# Editing a nanobody against a Thermoplasmata cofactor biosynthesis domain

The starting design is a 123-residue nanobody (VHH), modelled against a dinitrogenase iron-molybdenum cofactor biosynthesis domain-containing protein from Thermoplasmata. Every structure and binding effect described here is computed, and none is measured.

Target sequence: MKVCIPCESPGGPDAAIATPFEETGVLDYYDVHPDGMFEHTSQMRNCGEATCSDPVDAIVGRKVEVVIVTSLSPSSLMRFHNEGVKVLVTDNPSVRATLDLLASGKLQELTMDRFAELGNNKR

Starting nanobody: QVQLVESGGGLVQAGGSLRLSCAASGFTFSDLDFGWYRQAPGKEREFVAAISGRGDSTYYADSVKGRFTISRDNAKNTVYLQMNSLKPEDTAVYYCAVDERDYWRAGGFFDYWGQGTQVTVSS

Here is the predicted structure of the unmutated complex.
């Protein structure tokens, strides 16, 4: 299973997951195998000195199956879903803790229906 | 003050059509994502359709694909939902929602919601 975890520099399991997703500086890519083993396959630095690349375009271009975020705009979610990319949500900012939650099947999928649930929090 | 006002609901026979409008005021319209949601009595609010700020991306719930079309007119600060081939299961209160791009907001992505407009589809 091909997974992307957008995170803060320098990336890797000890990094924090990017917040907000749309301004992520580092894209870490993993292969997660059926036996539960995973390997960090590549990394892309997404933000330069003064500007960031569009992370959705970068992730879609890598043909990942899953991206893991803390939060995501409706525009970004629409674009991932239109490209067949599943989005999982973590409430833990640690990449390492999030990988453990992924392995135990505890990450929930983010869908447009979840925006109705989450949007009510402002009222 | 941000306001969203839905209109165009009503009673219609199955197979008929309605066009809903969502008039927005109190903010700059042209870069914001909008969605339509609906809630039938005794059910949770569910996603119907979304449109990106530039109108170049749309996304639909499977239950409405091919029958409903979301669109926007930035000159009129209005989002539309054209509903064709209506079925009794489309009966609900329809809500318009907008994301003001609060990148650091936890939880939901749609910040503001309208009061809703009733759509009733009879057999």
């Amino acid at each position: 299973m091909k997974v992307c975890i957008p995170c803060e520099s320098p990336g890797g399991p000890d990094a924090a997951i990017a917040t907000p997703f749309e301004e992520t500086g580092v894209l870490d890519y993993y292969d997660v195998h059926p036996d539960g083993m995973f390997e960090h396959t590549s990394q892309m630095r997404n933000c330069g000195e003064a500007t960031c690349s569009d992370p959705v375009d970068a992730i879609v271009g890598r043909k990942v199956e899953v991206v893991i975020v803390t939060s995501l705009s409706p525009s970004s979610l629409m674009r991932f879903h239109n490209e067949g990319v599943k989005v999982l949500v973590t409430d833990n900012p640690s990449v390492r803790a999030t990988l453990d939650l992924l392995a135990s099947g505890k990450l929930q999928e983010l869908t447009m229906d979840r925006f109705a649930e989450l949007g009510n929090n402002k009222r | 003050q941000v306001q969203l006002v839905e209109s165009g609901g009503g009673l219609v026979q199955a197979g008929g059509s309605l066009r809903l409008s969502c008039a927005a005021s109190g903010f700059t319209f042209s870069d914001l994502d909008f969605g339509w949601y609906r809630q039938a009595p005794g059910k949770e609010r569910e996603f119907v359709a979304a449109i990106s700020g530039r109108g170049d991306s749309t996304y639909y719930a499977d239950s409405v694909k091919g029958r409903f079309t979301i669109s926007r007119d930035n000159a009129k600060n209005t989002v539309y939902l054209q509903m064709n081939s209506l079925k009794p299961e489309d009966t609900a209160v329809y809500y318009c929602a907008v994301d003001e791009r609060d990148y650091w907001r936890a939880g939901g992505f749609f910040d503001y919601w309208g009061q809703g407009t009733q759509v009733t589809v009879s057999s």

Numbering is sequential along each chain, with no antibody scheme applied.

The nanobody sits across a target helix running from about Pro74 to Asn82 and a loop from Leu110 to Ala116. Its CDR1 and CDR2 face the helix through Asp33, Ala50, Thr58 and Tyr59, while its framework residues Tyr37, Phe47 and Trp113 meet the loop. In CDR3, Phe109 and Phe110 lie against the target's Phe115, and Tyr103 reaches the target's Pro20 and Glu22.

Each candidate edits the running best, initially this design, and is compared with it.

## 1. A50P + Y59I + F109I

The binder's Ala50 rests on the target's Met78, its Tyr59 on Met78, His81 and Met112, and its Phe109 on Leu110 and Phe115.

A50P + Y59I + F109I on the target: probable severe impairment. No reliable pose emerges, and the starting design stays. Losing two aromatic rings may leave gaps, and proline may distort its strand, but the three effects cannot be separated.

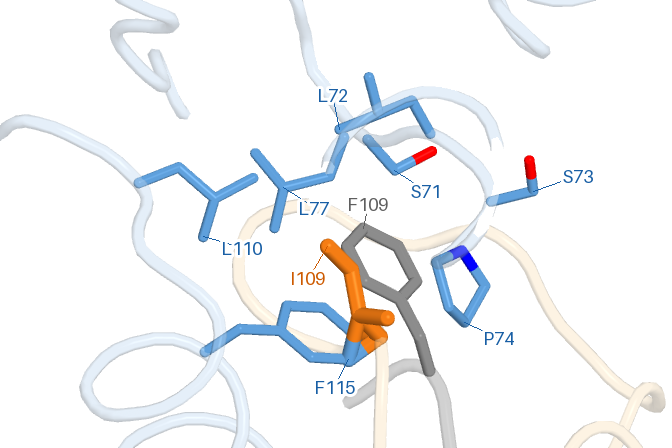
F109I near the target's Leu77, Leu110 and Phe115, with the old side chain gray, the new one orange and target residues blue. Throughout, dashed lines are the polar contacts of just the one model drawn; the text counts only contacts that most of the models share.

## 2. T58N

Thr58, in CDR2, hydrogen-bonds through its backbone to the target's Asn82.

If the binder is given T58N, it will likely bind about as before, so the edit is dropped. Asn58 keeps the bond, which plausibly explains the tolerance, since every side chain comes with a backbone. Elsewhere, the binder's Tyr103 leaves the target's Pro20 at no apparent cost.

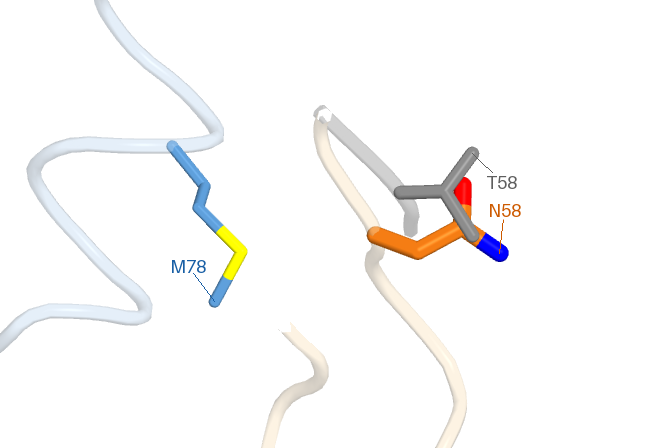
T58N, shown with the target's Met78.

## 3. G108K

Gly108, in CDR3, only grazes the target's Leu118.

Here is what G108K is predicted to do: it keeps affinity roughly unchanged. The edit is not kept. Lys108 also just grazes Leu118, so its length and charge seem to find no partner. The binder's Tyr103 again leaves the target's Pro20.

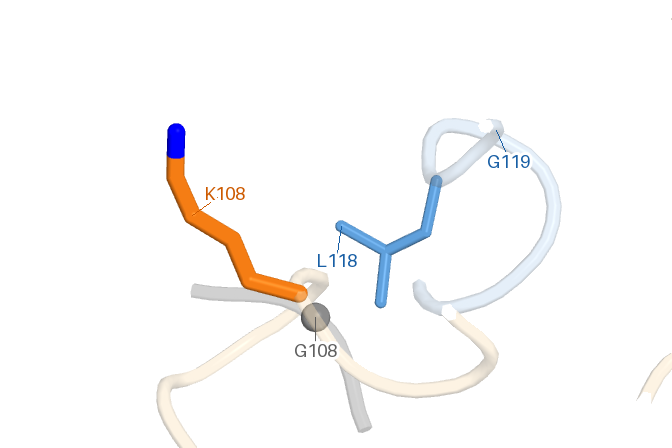
G108K beside the target's Leu118 and Gly119.

## 4. S57T + G107R

The binder's Ser57 brushes the target's Met78 and Arg79, and its Gly107 brushes Leu118.

Variant S57T + G107R is predicted to be affinity-enhancing and becomes the running best. Thr57 now packs against Met78 and Arg79, while Arg107 makes no lasting contact and the Tyr103 contact with the target's Pro20 lapses. Threonine adds a methyl group while keeping a hydroxyl, which may improve the fit to the helix, though neither edit is tested alone.

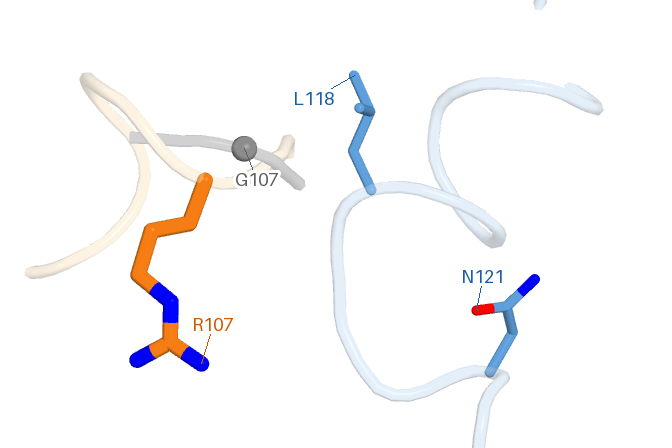
G107R with the target's Leu118 and Asn121.

## 5. D33N

Asp33, in CDR1, lies against the target's Pro74 and Ser75, hydrogen-bonding to both the backbone and side chain of Ser75.

The model suggests that D33N leaves affinity higher than before, and the edit is carried forward. Asn33 retains only the Pro74 contact, and the pose shifts. The binder's Ser52 settles onto Pro74 and Ser75 and its Tyr37 onto the target's Phe115, while its Asp99 and Phe110 leave Pro74. Burying a charge costs water interactions, so a neutral amide may suit this spot better despite the lost hydrogen bonds.

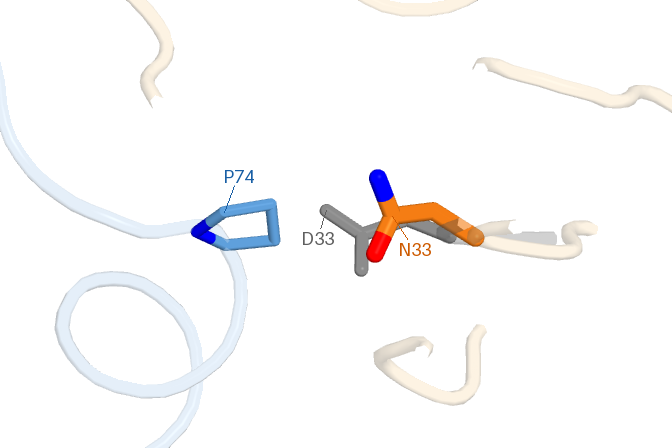
D33N beside the target's Pro74, with the old binder superimposed on the new pose.

## 6. G55D + R105G

The binder's Gly55 has no consistent target contact. Its Arg105 skims the target's Thr70, Ser71 and Leu110.

With the running best as the baseline, G55D + R105G raises predicted affinity, and both edits are kept. Asp55 hydrogen-bonds to the target's Ser75. Gly105 skims the same residues as before, plus Val89 and Phe115, while the binder's Tyr37 leaves Phe115. The new bond may help, as may removing a bulky side chain so that CDR3 can lie closer.

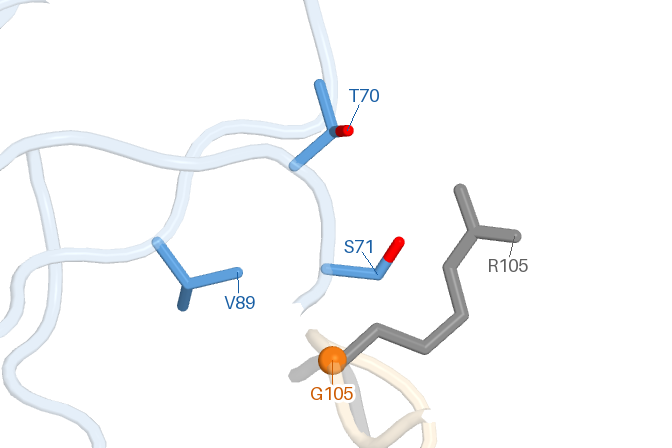
R105G near the target's Thr70, Ser71 and Val89.

## 7. N33I + S52Y

The binder's Asn33 rests on the target's Pro74, and its Ser52 now sits against Ser75 and Met78.

N33I + S52Y on the target: probable large impairment, so the running best stands. Ile33 touches Pro74 and Met78, but Tyr52 keeps only Ser75. The binder's Ala50 loses Met78, and its Thr57 loses the packing and hydrogen bond it has by now formed with Ser75. The larger side chains probably crowd CDR2 away from the helix.

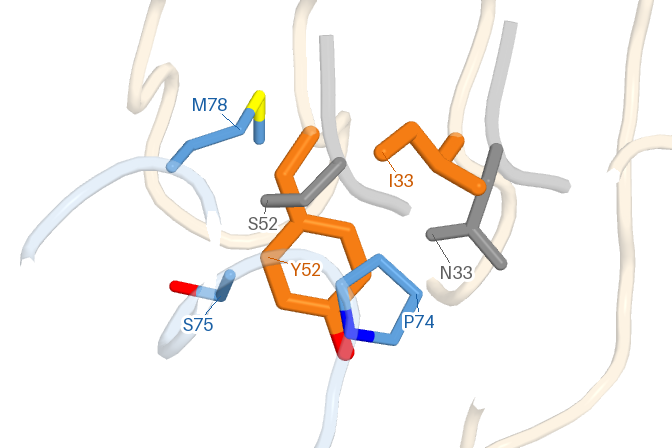
S52Y and N33I with the target's Pro74, Ser75 and Met78.

## 8. N33I + I51L + S52L

The binder's Asn33 and Ser52 again start against the target's Pro74, Ser75 and Met78, and its Ile51 lightly touches Met78.

Given N33I + I51L + S52L, the binder will likely bind far worse, and the edits are discarded. Ile33 stays on Pro74, Leu52 covers all three helix residues, and Leu51 has no regular contact. However, the binder's Asp55 and Thr57 lose their hydrogen bonds to Ser75, and Thr57 its packing there. Added hydrophobic contact seems a poor exchange for this polar arrangement.

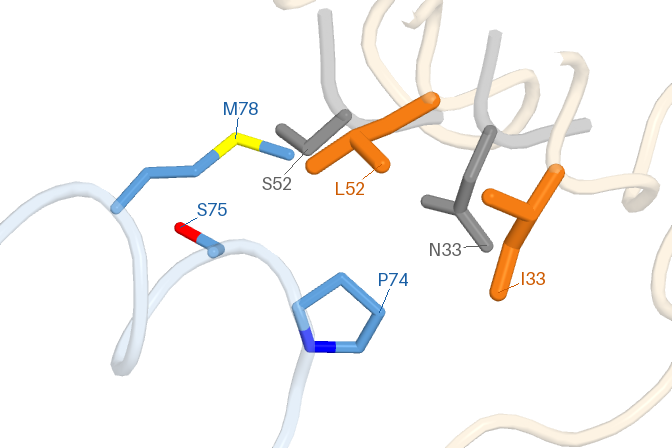
S52L and N33I alongside the target's Pro74, Ser75 and Met78.

## 9. N33W + D111L

The binder's Asn33 contacts the target's Pro74, while its Asp111 grazes Asn120 and Lys122.

Here is what N33W + D111L does in the model: it lowers affinity sharply. Neither edit is kept. Trp33 remains on Pro74, and Leu111 meets the target's Phe115 and forms backbone hydrogen bonds with Ala116 and Leu118. The pose shifts, bringing the binder's Tyr37 to Phe115 and its Ala106 to Arg114, but separating its Thr57 from Ser75 and its Trp113 from Ala116. Bulk at position 33 may pry CDR2 loose, although D111L could share responsibility.

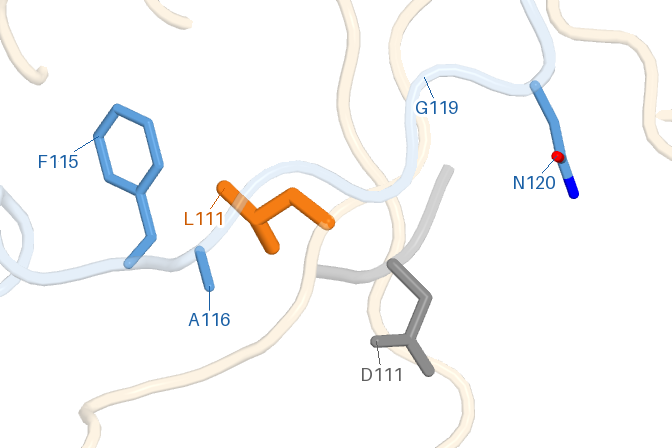
D111L near the target's Phe115, Ala116, Gly119 and Asn120.

## 10. D31N + D99S + D102R

The binder's Asp31 and Asp99 make no persistent target contact. Its Asp102 skims the target's Leu72, Ser73 and Pro74.

Variant D31N + D99S + D102R is computed to be affinity-enhancing and becomes the running best. Asn31 and Ser99 still lack regular contacts, and Arg102 only skims Ser73 and Pro74. Elsewhere, the binder's Phe109 gains the target's Leu77. Direct contacts explain little here. Removing negative charges may ease repulsion from an acidic target, or let CDR3 settle differently.

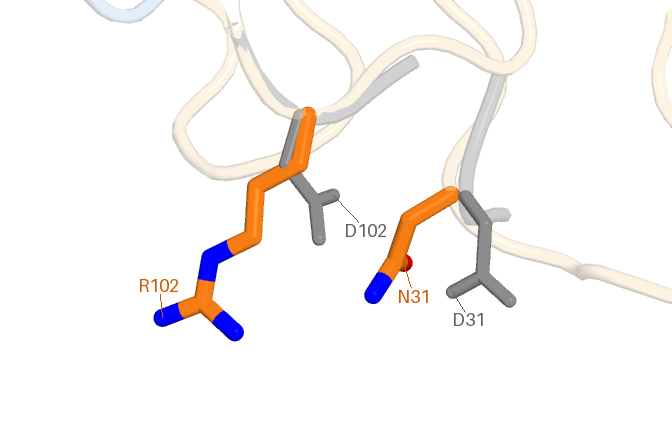
D102R and D31N, with no target residue near enough to draw.

## 11. Y59F + G105R

The binder's Tyr59 covers the target's Met78, His81 and Met112. Its Gly105 lies lightly against Thr70, Ser71, Val89, Leu110 and Phe115.

The model suggests that Y59F + G105R leaves affinity lower than before, so both edits are dropped. Phe59 keeps the tyrosine's contacts, Arg105 packs on Ser71, and the binder's Trp113 loses the target's Ala116. Together with candidate 6, this suggests that position 105 prefers glycine to arginine, though the missing tyrosine hydroxyl may also matter.

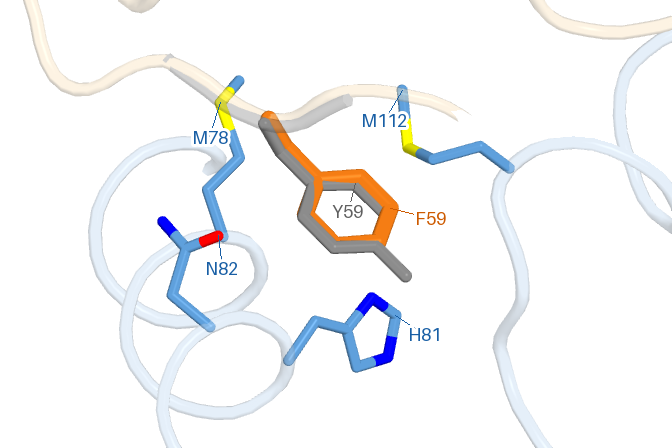
Y59F among the target's Met78, His81, Asn82 and Met112.

## 12. Y59R

The binder's Tyr59, spanning the target's Met78, His81 and Met112, now changes alone.

Against the running best, Y59R greatly lowers predicted affinity and is discarded. The model finds no dependable pose. A flexible, charged arginine is probably a poor substitute for a flat ring against two methionines and a histidine. So far, the position holds its contacts with tyrosine or phenylalanine, while candidates carrying isoleucine or arginine lose a clear pose.

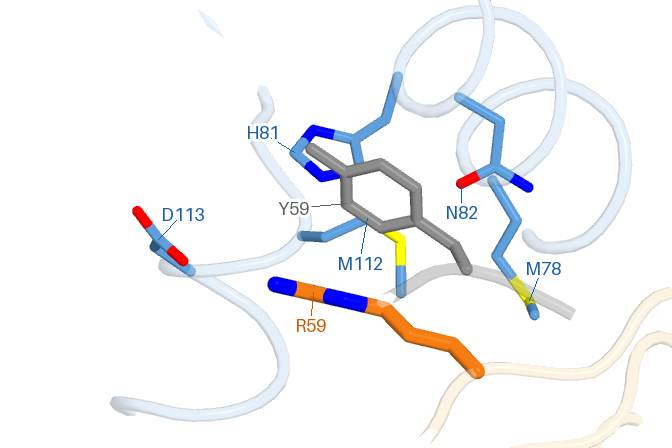
Y59R with the target's Met78, His81, Met112 and Asp113.

## 13. R102S

Arg102, in CDR3, only brushes the target's Ser73 and Pro74.

R102S on the target: probable wash, and Arg102 stays. Ser102 brushes the same residues plus Leu72. The gain in candidate 10 therefore seems not to need a positive charge here, and may owe more to losing one or more aspartates.

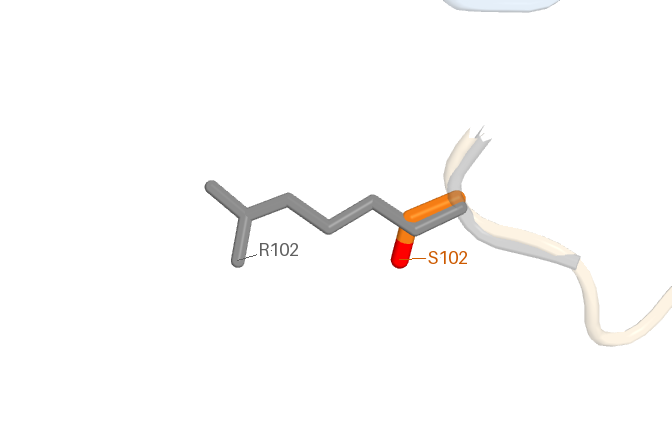
R102S, with no target residue close enough to appear.

## 14. Y103V

Tyr103, in CDR3, now lies against the target's Pro20, Leu72 and Ser73.

If the binder is given Y103V, it will likely bind much worse, so tyrosine stays. No convincing pose is found. Valine is probably too short to span this surface, and its branching may disturb the loop. Earlier candidates tolerate losing the Pro20 contact, but losing the whole ring appears far more costly.

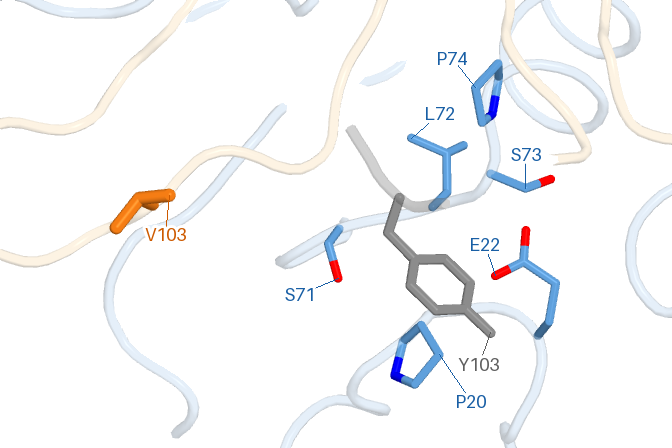
Y103V superimposed on the earlier design's pose, near the target's Pro20, Glu22, Leu72 and Ser73.

## 15. G108E + F110S

The binder's Gly108 grazes the target's Phe115, Glu117 and Leu118. Its Phe110 rests on Met112 and Ala116 and shares a backbone hydrogen bond with Ala116.

Here is the computed effect of G108E + F110S: affinity falls steeply. No pose is trustworthy, and the edits are dropped. Serine removes a large hydrophobic surface, while glutamate brings negative charge near the target's Glu117. Position 108 tolerates lysine in candidate 3, which points toward F110S, but that is a different charge in an earlier design.

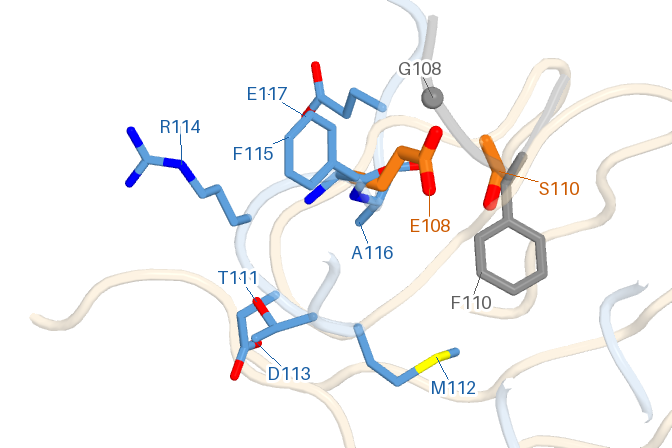
F110S and G108E superimposed on the earlier design's pose, beside the target's Met112, Phe115, Ala116 and Glu117.

## 16. Y103F + W104L + G105A

The binder's Tyr103 contacts the target's Pro20, Leu72 and Ser73. Its Trp104 nestles against Pro74, Leu77, Met78 and Met112, with a backbone hydrogen bond to Leu72. Its Gly105 skims the surface around Ser71 and Val89.

Variant Y103F + W104L + G105A is predicted to be strongly affinity-lowering and is not kept. The pose becomes uncertain. Leucine probably cannot fill the space that tryptophan occupies, though the lost hydroxyl at 103 and added methyl at 105 may contribute.

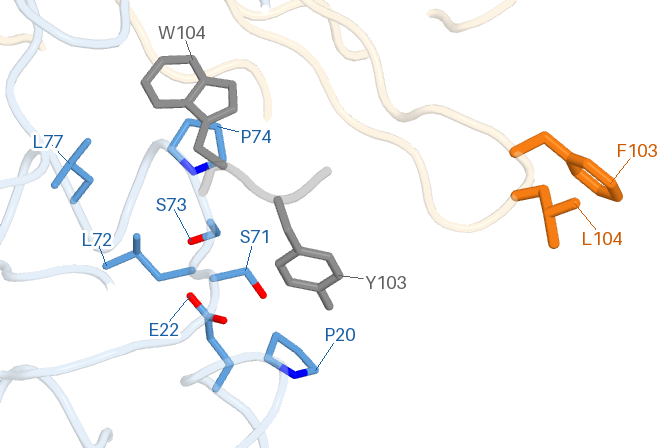
W104L and Y103F superimposed on the earlier design's pose, with the target's Pro20, Leu72, Pro74 and Leu77.

## The overall best design

Candidate 10 is the overall best, carrying D31N + D33N + G55D + S57T + D99S + D102R + R105G + G107R. Its interface is confidently modelled, and it is predicted to bind far better than the start.

Final nanobody: QVQLVESGGGLVQAGGSLRLSCAASGFTFSNLNFGWYRQAPGKEREFVAAISGRDDTTYYADSVKGRFTISRDNAKNTVYLQMNSLKPEDTAVYYCAVSERRYWGARGFFDYWGQGTQVTVSS

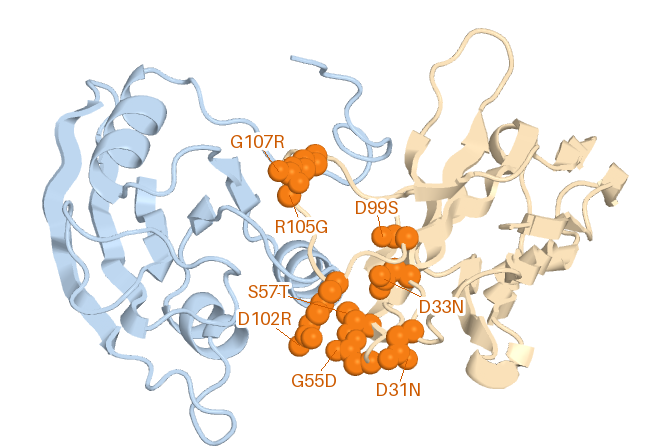
The final complex, with the target pale blue, the binder pale orange and side chains that differ from the start as orange spheres.

## What this target wants from a binder

The predictions favor aromatic side chains over the target's largely hydrophobic surface. The binder's Tyr59 covers Met78, His81 and Met112, and its Tyr103 covers Pro20, Leu72 and Ser73. Single edits support both. The binder's Trp104, Phe109 and Phe110 surround the target's Met112 and also appear important, though each is changed only in combination. Framework residues Tyr37, Arg45, Phe47 and Trp113, all unedited, hold the same target loop, with Arg45 forming a salt bridge to the target's Glu117.

Around the target's Pro74 and Ser75, the predictions favor compact polar residues: neutral Asn33, small Ser52, and Asp55 and Thr57 as hydrogen-bond partners for Ser75. They also lean toward glycine at binder position 105 and fewer aspartates among positions 31, 99 and 102. Positions 58, 102 and 108 each tolerate a substitution.

The predictions argue against replacing the interface aromatics with smaller or charged residues, and against hydrophobic bulk at 33 and 52, where added contact comes with the loss of hydrogen bonds to the target's Ser75.